# Mutating a minibinder against a putative viral nuclease

The starting design was an 81-residue minibinder set against a putative nuclease from a viral metagenome, possibly a single domain of that protein. All structures and changes in binding described here came from computation, not measurement.

Target sequence: MKENPYDDKYTRPYILKPTVIPDNFVLLQDTREARPLFTRIPKGLTVMSKTLSRGDYSILGQEENFCVERKASDIFSYVVDREKTIKKMKQFKQMEFVGLIIEGKETDLYQYQQFTKIHPESVRGALVSFQVRYGVHLFVGSRENCIRVLLDWAVKFWNIKHEV

Starting design: QQVEVKVTTPDIDELLEVLEKTAKKNGFDAKEVVKEFKEENASDEDELFVVFVRILKKIFRKAAGGDAEVRIRITVVDDDQ

This is the structural model for those sequences.
């Protein structure tokens, strides 16, 4: 398609449309989530608090197949507490889709930390291992973008499961 | 508009009670809501909640004049703990 390069759509930022929420889709939020992403619920979304065996977010009817883990500054405990992390990653291997959303800036992940002796390269290595060894889908970004990515992953997974 | 719903022991009777109260509160016939819920013939707990959410959305959409801006938060107060 050949477009006029001076068309308005090329001269201003495109703003992504909100995720279209299927009518029967229900997002699950773990009851132990201390700082939930959804203090204000997006249009058309139903959020249900339910105790989850794995992850912080899932989909009603897909609890054994889909989860997303949410981290912020607590991502560094994943590197420090290796036994707990390995146990959690083994649980993740049983699932069809596992996501990890990290609220923050990527460059902040790779900095020396005042209260823990973690080398920044150890954080880098751990995140790569989660993706390559355990198949974890990683996203790092703002809270708003983490919400969008979570919904895009979850709704897409739900749509695939309900394809005819 | 965001709708808050709390459920303590999510069984058929509690969900029906919530739907009845919600329908009455919004000026709708509770009997028709109960009938619709029972006719969906949910086979497990997850299907039961899907049906519950769908009917709840219908009530609030009708109350709002058919607008699709319904936002629902369901809290299962699981005090088996």
């Amino acid at each position: 398609m050949k477009e006029n390069p001076y068309d308005d759509k090329y001269t201003r930022p495109y703003i992504l449309k909100p995720t279209v929420i299927p009518d029967n889709f229900v997002l699950l939020q773990d009851t132990r989530e201390a700082r939930p992403l959804f203090t204000r619920i997006p249009k058309g979304l139903t959020v249900m608090s339910k105790t989850l065996s794995r992850g912080d977010y899932s989909i009603l009817g897909q609890e054994e197949n889909f989860c997303v883990e949410r981290k912020a500054s607590d991502i560094f405990s994943y590197v420090v507490d290796r036994e707990k992390t390995i146990k959690k990653m083994k649980q993740f291997k049983q699932m069809e889709f596992v996501g990890l959303i990290i609220e923050g800036k990527e460059t902040d992940l790779y900095q020396y930390q005042q209260f823990t002796k973690i080398h920044p390269e150890s954080v880098r290595g751990a995140l790569v291992s989660f993706q390559v060894r355990y198949g974890v889908h990683l996203f790092v970004g703002s809270r708003e973008n983490c919400i969008r990515v979570l919904l895009d992953w979850a709704v897409k997974f739900w749509n695939i499961k309900h394809e005819v | 508009q965001q709708v808050e719903v709390k459920v303590t022991t999510p069984d058929i009777d509690e969900l029906l009670e919530v739907l009845e109260k919600t329908a009455k509160k919004n000026g709708f016939d509770a009997k028709e809501v109960v009938k619709e819920f029972k006719e969906e013939n949910a086979s497990d707990e997850d299907e039961l909640f899907v049906v519950f959410v769908r009917i709840l959305k219908k009530i609030f959409r009708k109350a709002a004049g058919g607008d699709a801006e319904v936002r629902i938060r369901i809290t299962v107060v699981d005090d088996d703990q």

The binder's second strand paired with a target strand, with Ile72, Ile74 and Val76 making backbone hydrogen bonds to target Leu45, Val47 and Ser49. Its third helix lay alongside, resting Phe49 on target Met48 and Val53 on target Val26 and Thr46. Two salt bridges flanked this patch, from Asp46 to target Lys50 and from Arg61 to target Asp23.

Each round mutated the working design, meaning the best binder so far.

## Round 1: Gln2Met/Arg71Leu

For binding to the target, Gln2Met/Arg71Leu was predicted to be harmful. Loop residue Gln2 had touched target Ile41, while strand residue Arg71 had hydrogen-bonded to that residue's backbone. Leucine's side chain cannot make such a bond, but the mutant could not be placed reliably, and neither mutation could be blamed alone. Both were dropped.

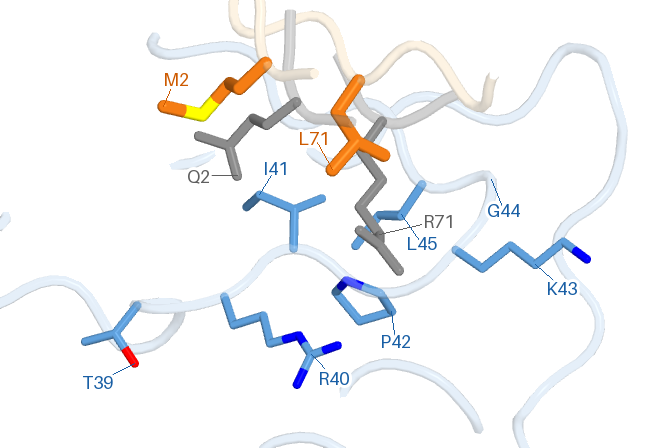
Arg71Leu and Gln2Met near target Thr39 to Leu45, with old side chains gray, new ones orange and target residues blue. Each close-up shows one of several predicted models, with close polar atoms joined by dashes; some don't hold up in repeat predictions, and the text doesn't count them.

## Round 2: Gln2Lys

Gln2Lys was evaluated next, and this binder was predicted to bind about as strongly as the working design. Lysine gave up the contact with target Ile41 and found no lasting replacement, suggesting that the contact mattered little. Gln2 stayed.

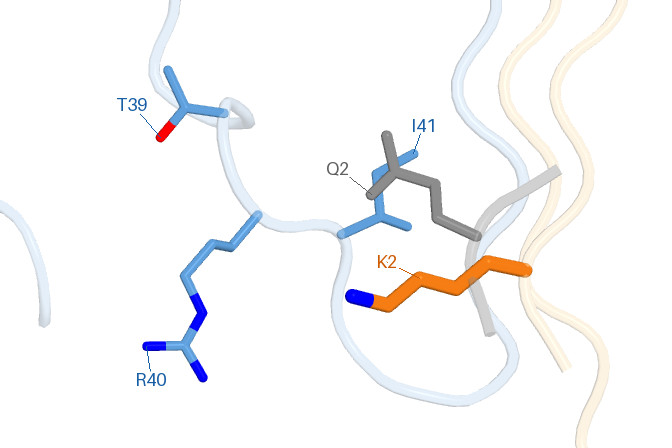
Gln2Lys beside target Thr39, Arg40 and Ile41.

## Round 3: Glu69Phe

Glu69Phe, applied to this binder, yielded looser predicted binding. The loop glutamate had rested against target Lys43, and the mutant had no dependable bound structure. An acidic side chain probably suited that positive neighbor better than an aromatic ring. Glu69 was retained.

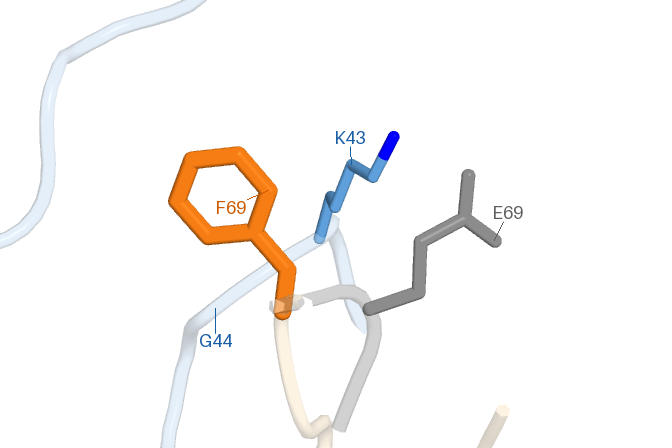
Glu69Phe beside target Lys43 and Gly44.

## Round 4: Asp46Tyr/Ile74Val

For target binding, Asp46Tyr/Ile74Val was computed to be detrimental. Tyrosine removed the charge that had paired with target Lys50, and valine shortened a side chain lying on target Met48. Either could have mattered, and the new arrangement was too uncertain to interpret. The pair was discarded.

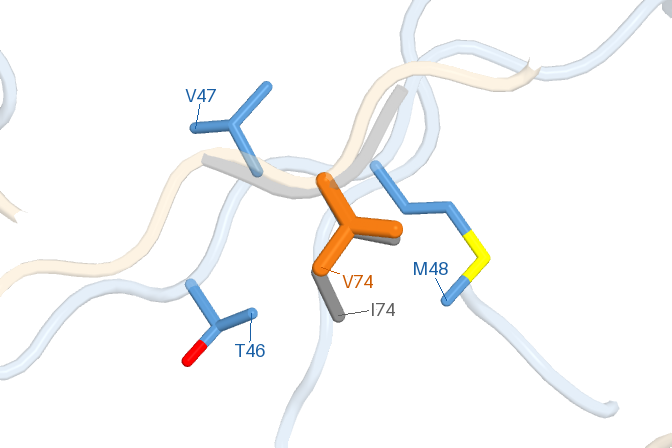
Ile74Val beside target Thr46, Val47 and Met48.

## Round 5: Val50His/Arg71Thr

With Val50His/Arg71Thr, the binder was predicted to bind more strongly than the working design. On the helix, Val50 had touched target Asn24, whereas histidine leaned on target Leu60. Thr71 stayed against target Ile41 but hydrogen-bonded to the backbone of target Gly44 instead. Elsewhere, Glu45 gained a salt bridge to target Lys50, and Glu69 left target Lys43.

Removing arginine's positive charge near target Lys43 while preserving a hydrogen bond may have helped, though neither mutation was tested alone. Both were carried forward.

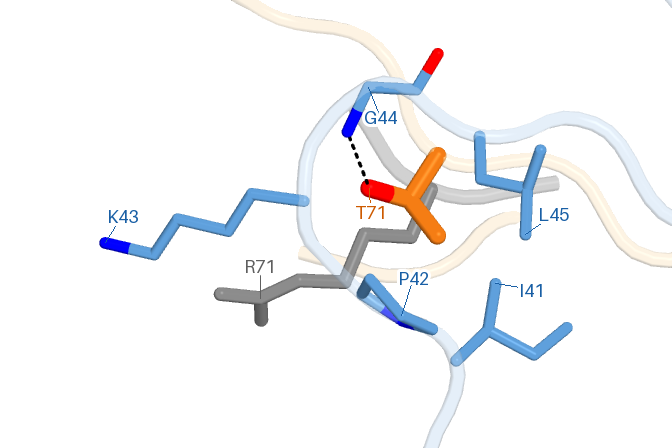
Arg71Thr alongside target Ile41 to Leu45.

## Round 6: Phe49Met

Phe49Met yielded a binder roughly equivalent to the working design in predicted affinity. Methionine covered target Met48 and Leu60 as phenylalanine had, so a ring seemed unnecessary there. Glu45 lost its salt bridge and Val76 its backbone pairing, with little apparent net effect. The mutation was not adopted.

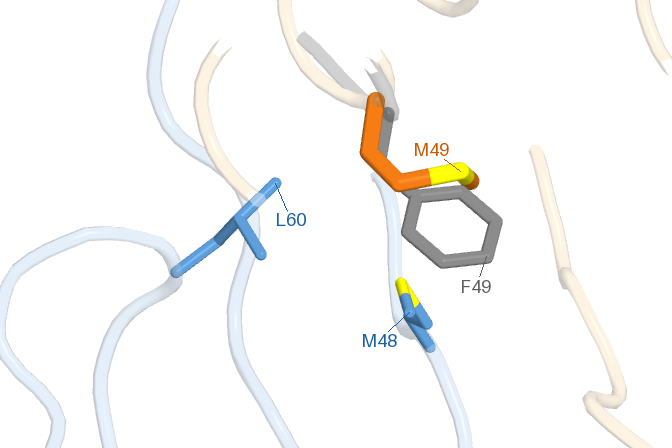
Phe49Met beside target Met48 and Leu60.

## Round 7: Ile74Val

For binding to the target, Ile74Val alone was predicted to be very harmful. Ile74 had paired with the backbone of target Val47 and Ser49 and pressed against target Met48. No trustworthy complex emerged with valine. Losing a methyl group may have left a gap among the surrounding side chains of this design, and isoleucine stayed.

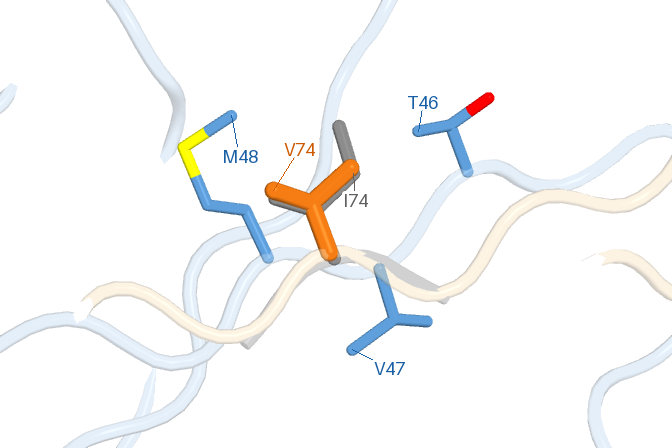
Ile74Val with target Thr46, Val47 and Met48.

## Round 8: Ile72Leu

Ile72Leu was evaluated, and this binder was expected to bind more strongly than the working design. Leucine preserved the backbone bonds to target Leu45 and Val47 and the contact with target Thr46. Glu69 settled against target Lys43 and Gly44, while Asp46 lost its salt bridge. Leucine's different branching perhaps fitted better, although its unchanged partners offered no clear explanation. Leu72 was kept.

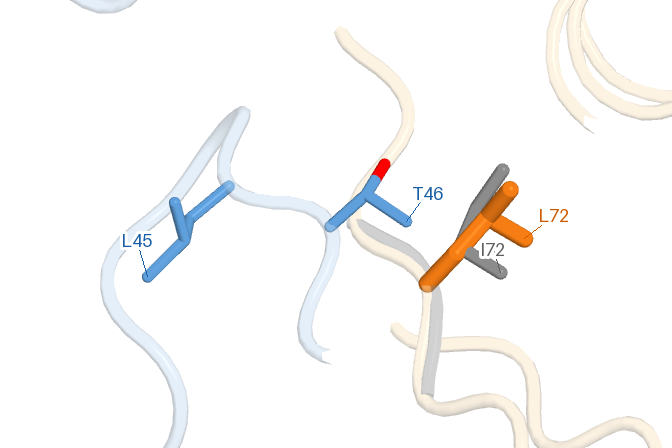
Ile72Leu beside target Leu45 and Thr46.

## Round 9: Arg54Met

Arg54Met, applied to this binder, yielded a looser predicted complex. Arginine had no persistent target partner, whereas methionine reached from the helix to target Asp23 and Asn24. However, His50 lost a hydrogen bond to the backbone of target Leu60, and Glu69 lost both its contacts. Those losses may have outweighed the gain in this setting, and the mutation was set aside.

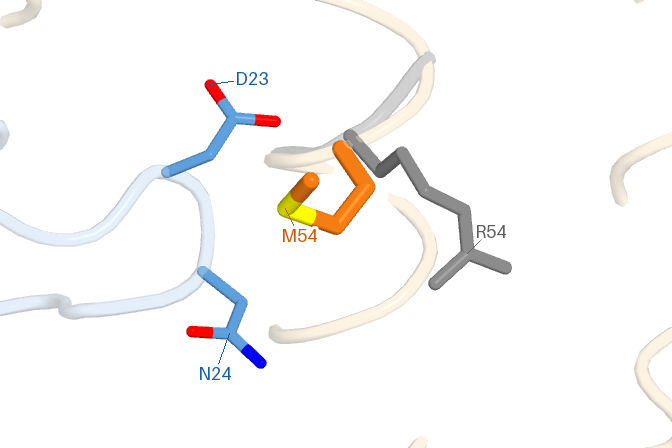
Arg54Met beside target Asp23 and Asn24.

## Round 10: Asp46Glu/Ile74Val

For modelled binding, Asp46Glu/Ile74Val was severely harmful. Asp46 had touched target Leu60 and Gly61, but glutamate kept only the latter, and neighboring Glu45 lost its bridge to target Lys50. Val74 retained isoleucine's partners. Since Ile74Val had already been costly alone, the drop could not be pinned on Glu46. Neither was kept.

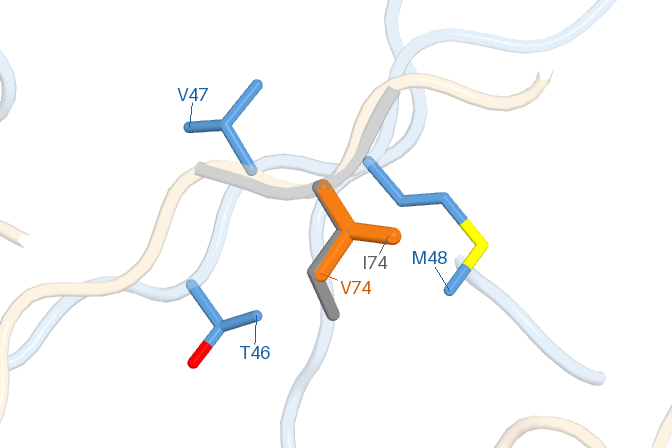
Ile74Val near target Thr46 to Met48.

## Round 11: Phe49Leu/Arg54Met/Ile74Val

With Phe49Leu/Arg54Met/Ile74Val, the binder was predicted to bind more strongly than the working design. Leu49 held on to target Met48 and Leu60 and also reached target Lys50. Met54 again met target Asp23 and Asn24, Val74 preserved the strand contacts, and His50 lost its hydrogen bond to target Leu60.

Two of these mutations had been unfavorable alone, so context evidently mattered. Because binder positions 49 and 74 both touched target Met48, leucine and valine may have fitted around it as a pair, although no variant isolated that effect. All three were carried forward.

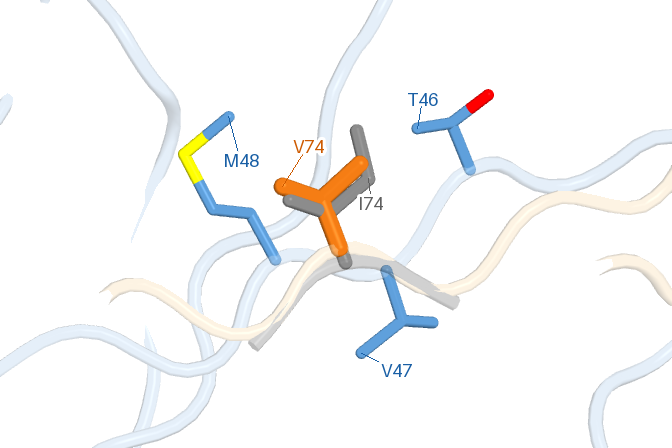
Ile74Val alongside target Thr46, Val47 and Met48.

## Round 12: Glu45Asp/Met54Glu/Thr71Val

Glu45Asp/Met54Glu/Thr71Val yielded far looser predicted binding. With no reliable placement of the mutant, only the old contacts offered clues. Aspartate might have fallen short of target Lys50, glutamate might have repelled target Asp23, and valine lacked the hydroxyl to bond with target Gly44. Their effects could not be separated, and all were rejected.

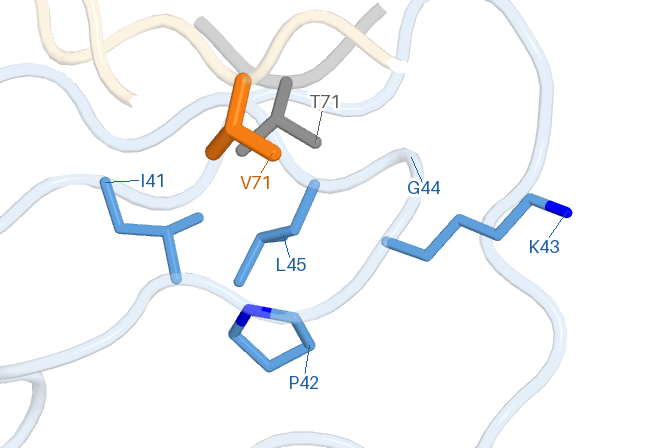
Thr71Val alongside target Ile41 to Leu45.

## Round 13: Glu69Asp

For binding to the target, Glu69Asp was predicted to be inconsequential. The loop residue traded target Gly44 for target Lys43, while His50 shifted from target Trp158 to target Asn24. Either acidic side chain seemed acceptable near the lysine, and Glu69 remained.

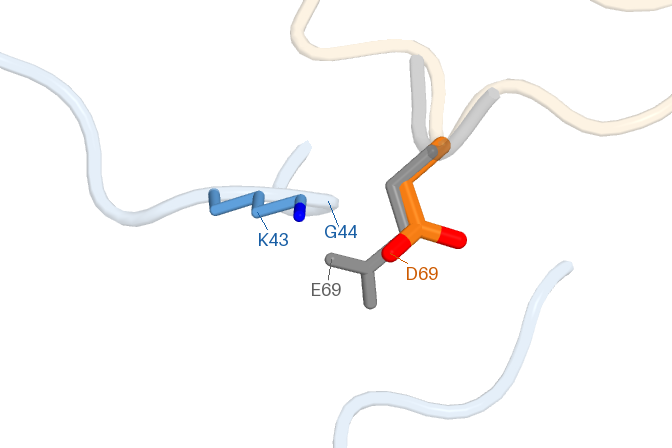
Glu69Asp beside target Lys43 and Gly44.

## Round 14: Gln2Met/Arg61Phe

Gln2Met/Arg61Phe was evaluated, and this binder was computed to bind much more weakly than the working design. Met2 touched target Ile41 just as glutamine had. Phe61, however, gave up arginine's salt bridge to target Asp23 and found no stable partner. Lys57 also lost its bridge to that aspartate, and His50 left target Trp158. The lost charge pairing was the likelier cause, though it was not tested separately. Both mutations were dropped.

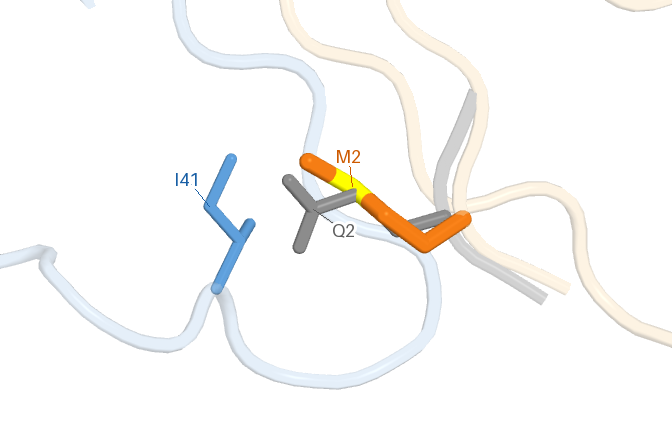
Gln2Met beside target Ile41.

## Round 15: Val77Asp

Val77Asp, applied to this binder, yielded tighter predicted binding. Neither residue made lasting contact with the target from this loop just past the second strand, so the contacts did not explain the gain. Asp77 joined the working design.

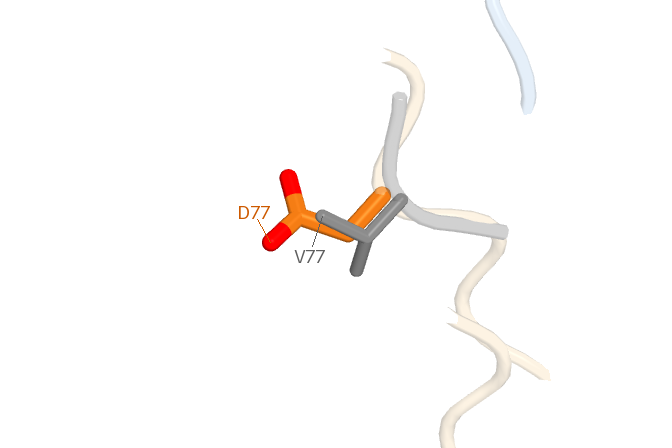
Val77Asp, with no target residue near enough to be drawn.

## Round 16: Val74Leu

For target binding, Val74Leu was predicted to be strongly harmful. Leucine kept the backbone pairing and the contact with target Met48, but the helix's contacts changed. Glu45 and Leu49 lost target Lys50, and Met54 lost target Asp23, while Lys57 gained hydrogen bonds to target Gly44 and Thr46. The larger, differently branched side chain may have displaced the helix. Val74 stayed.

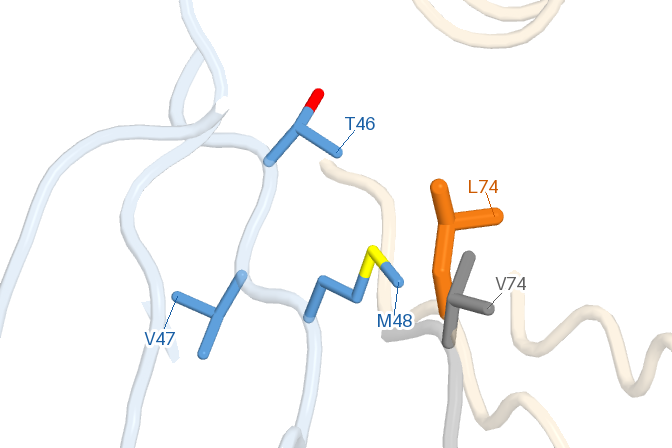
Val74Leu beside target Thr46, Val47 and Met48.

## The final design

The best design carried Phe49Leu/Val50His/Arg54Met/Arg71Thr/Ile72Leu/Ile74Val/Val77Asp and was predicted to bind far better than the start, with a confidently modelled interface.

Final sequence: QQVEVKVTTPDIDELLEVLEKTAKKNGFDAKEVVKEFKEENASDEDELLHVFVMILKKIFRKAAGGDAEVTLRVTVDDDDQ

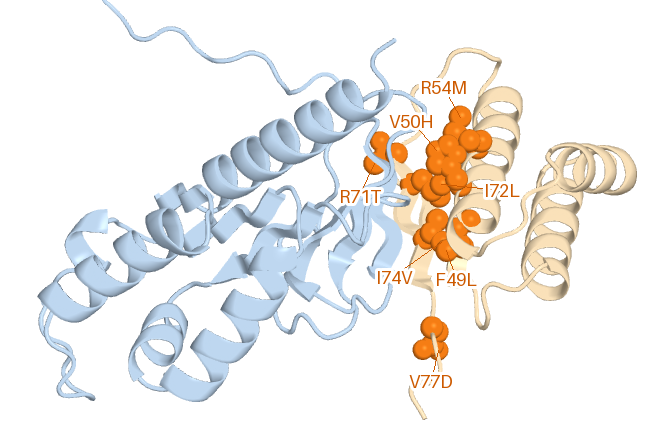
The whole final complex, with the target pale blue, the binder pale orange and side chains that differ from the start as orange spheres.

## What this target wants from a binder

The predictions favored a strand paired with target Leu45, Val47 and Ser49 through hydrophobic binder residues 72, 74 and 76, with helix residues 49 and 53 covering the adjacent surface. Shape mattered: leucine was preferred to isoleucine at 72, while valine at 74 was favored only alongside Leu49 and Met54.

Around this core, they favored Glu45 opposite target Lys50, Lys57 and Arg61 opposite target Asp23, and an acidic residue at 69 near target Lys43. His50 and the small, polar Thr71 helped as a pair, and Asp77 helped without a steady contact.

The changes to avoid, by these predictions, were phenylalanine at 69, leucine at 74, shortening Ile74 on its own, and combinations that removed the charges facing target Asp23 or Lys50.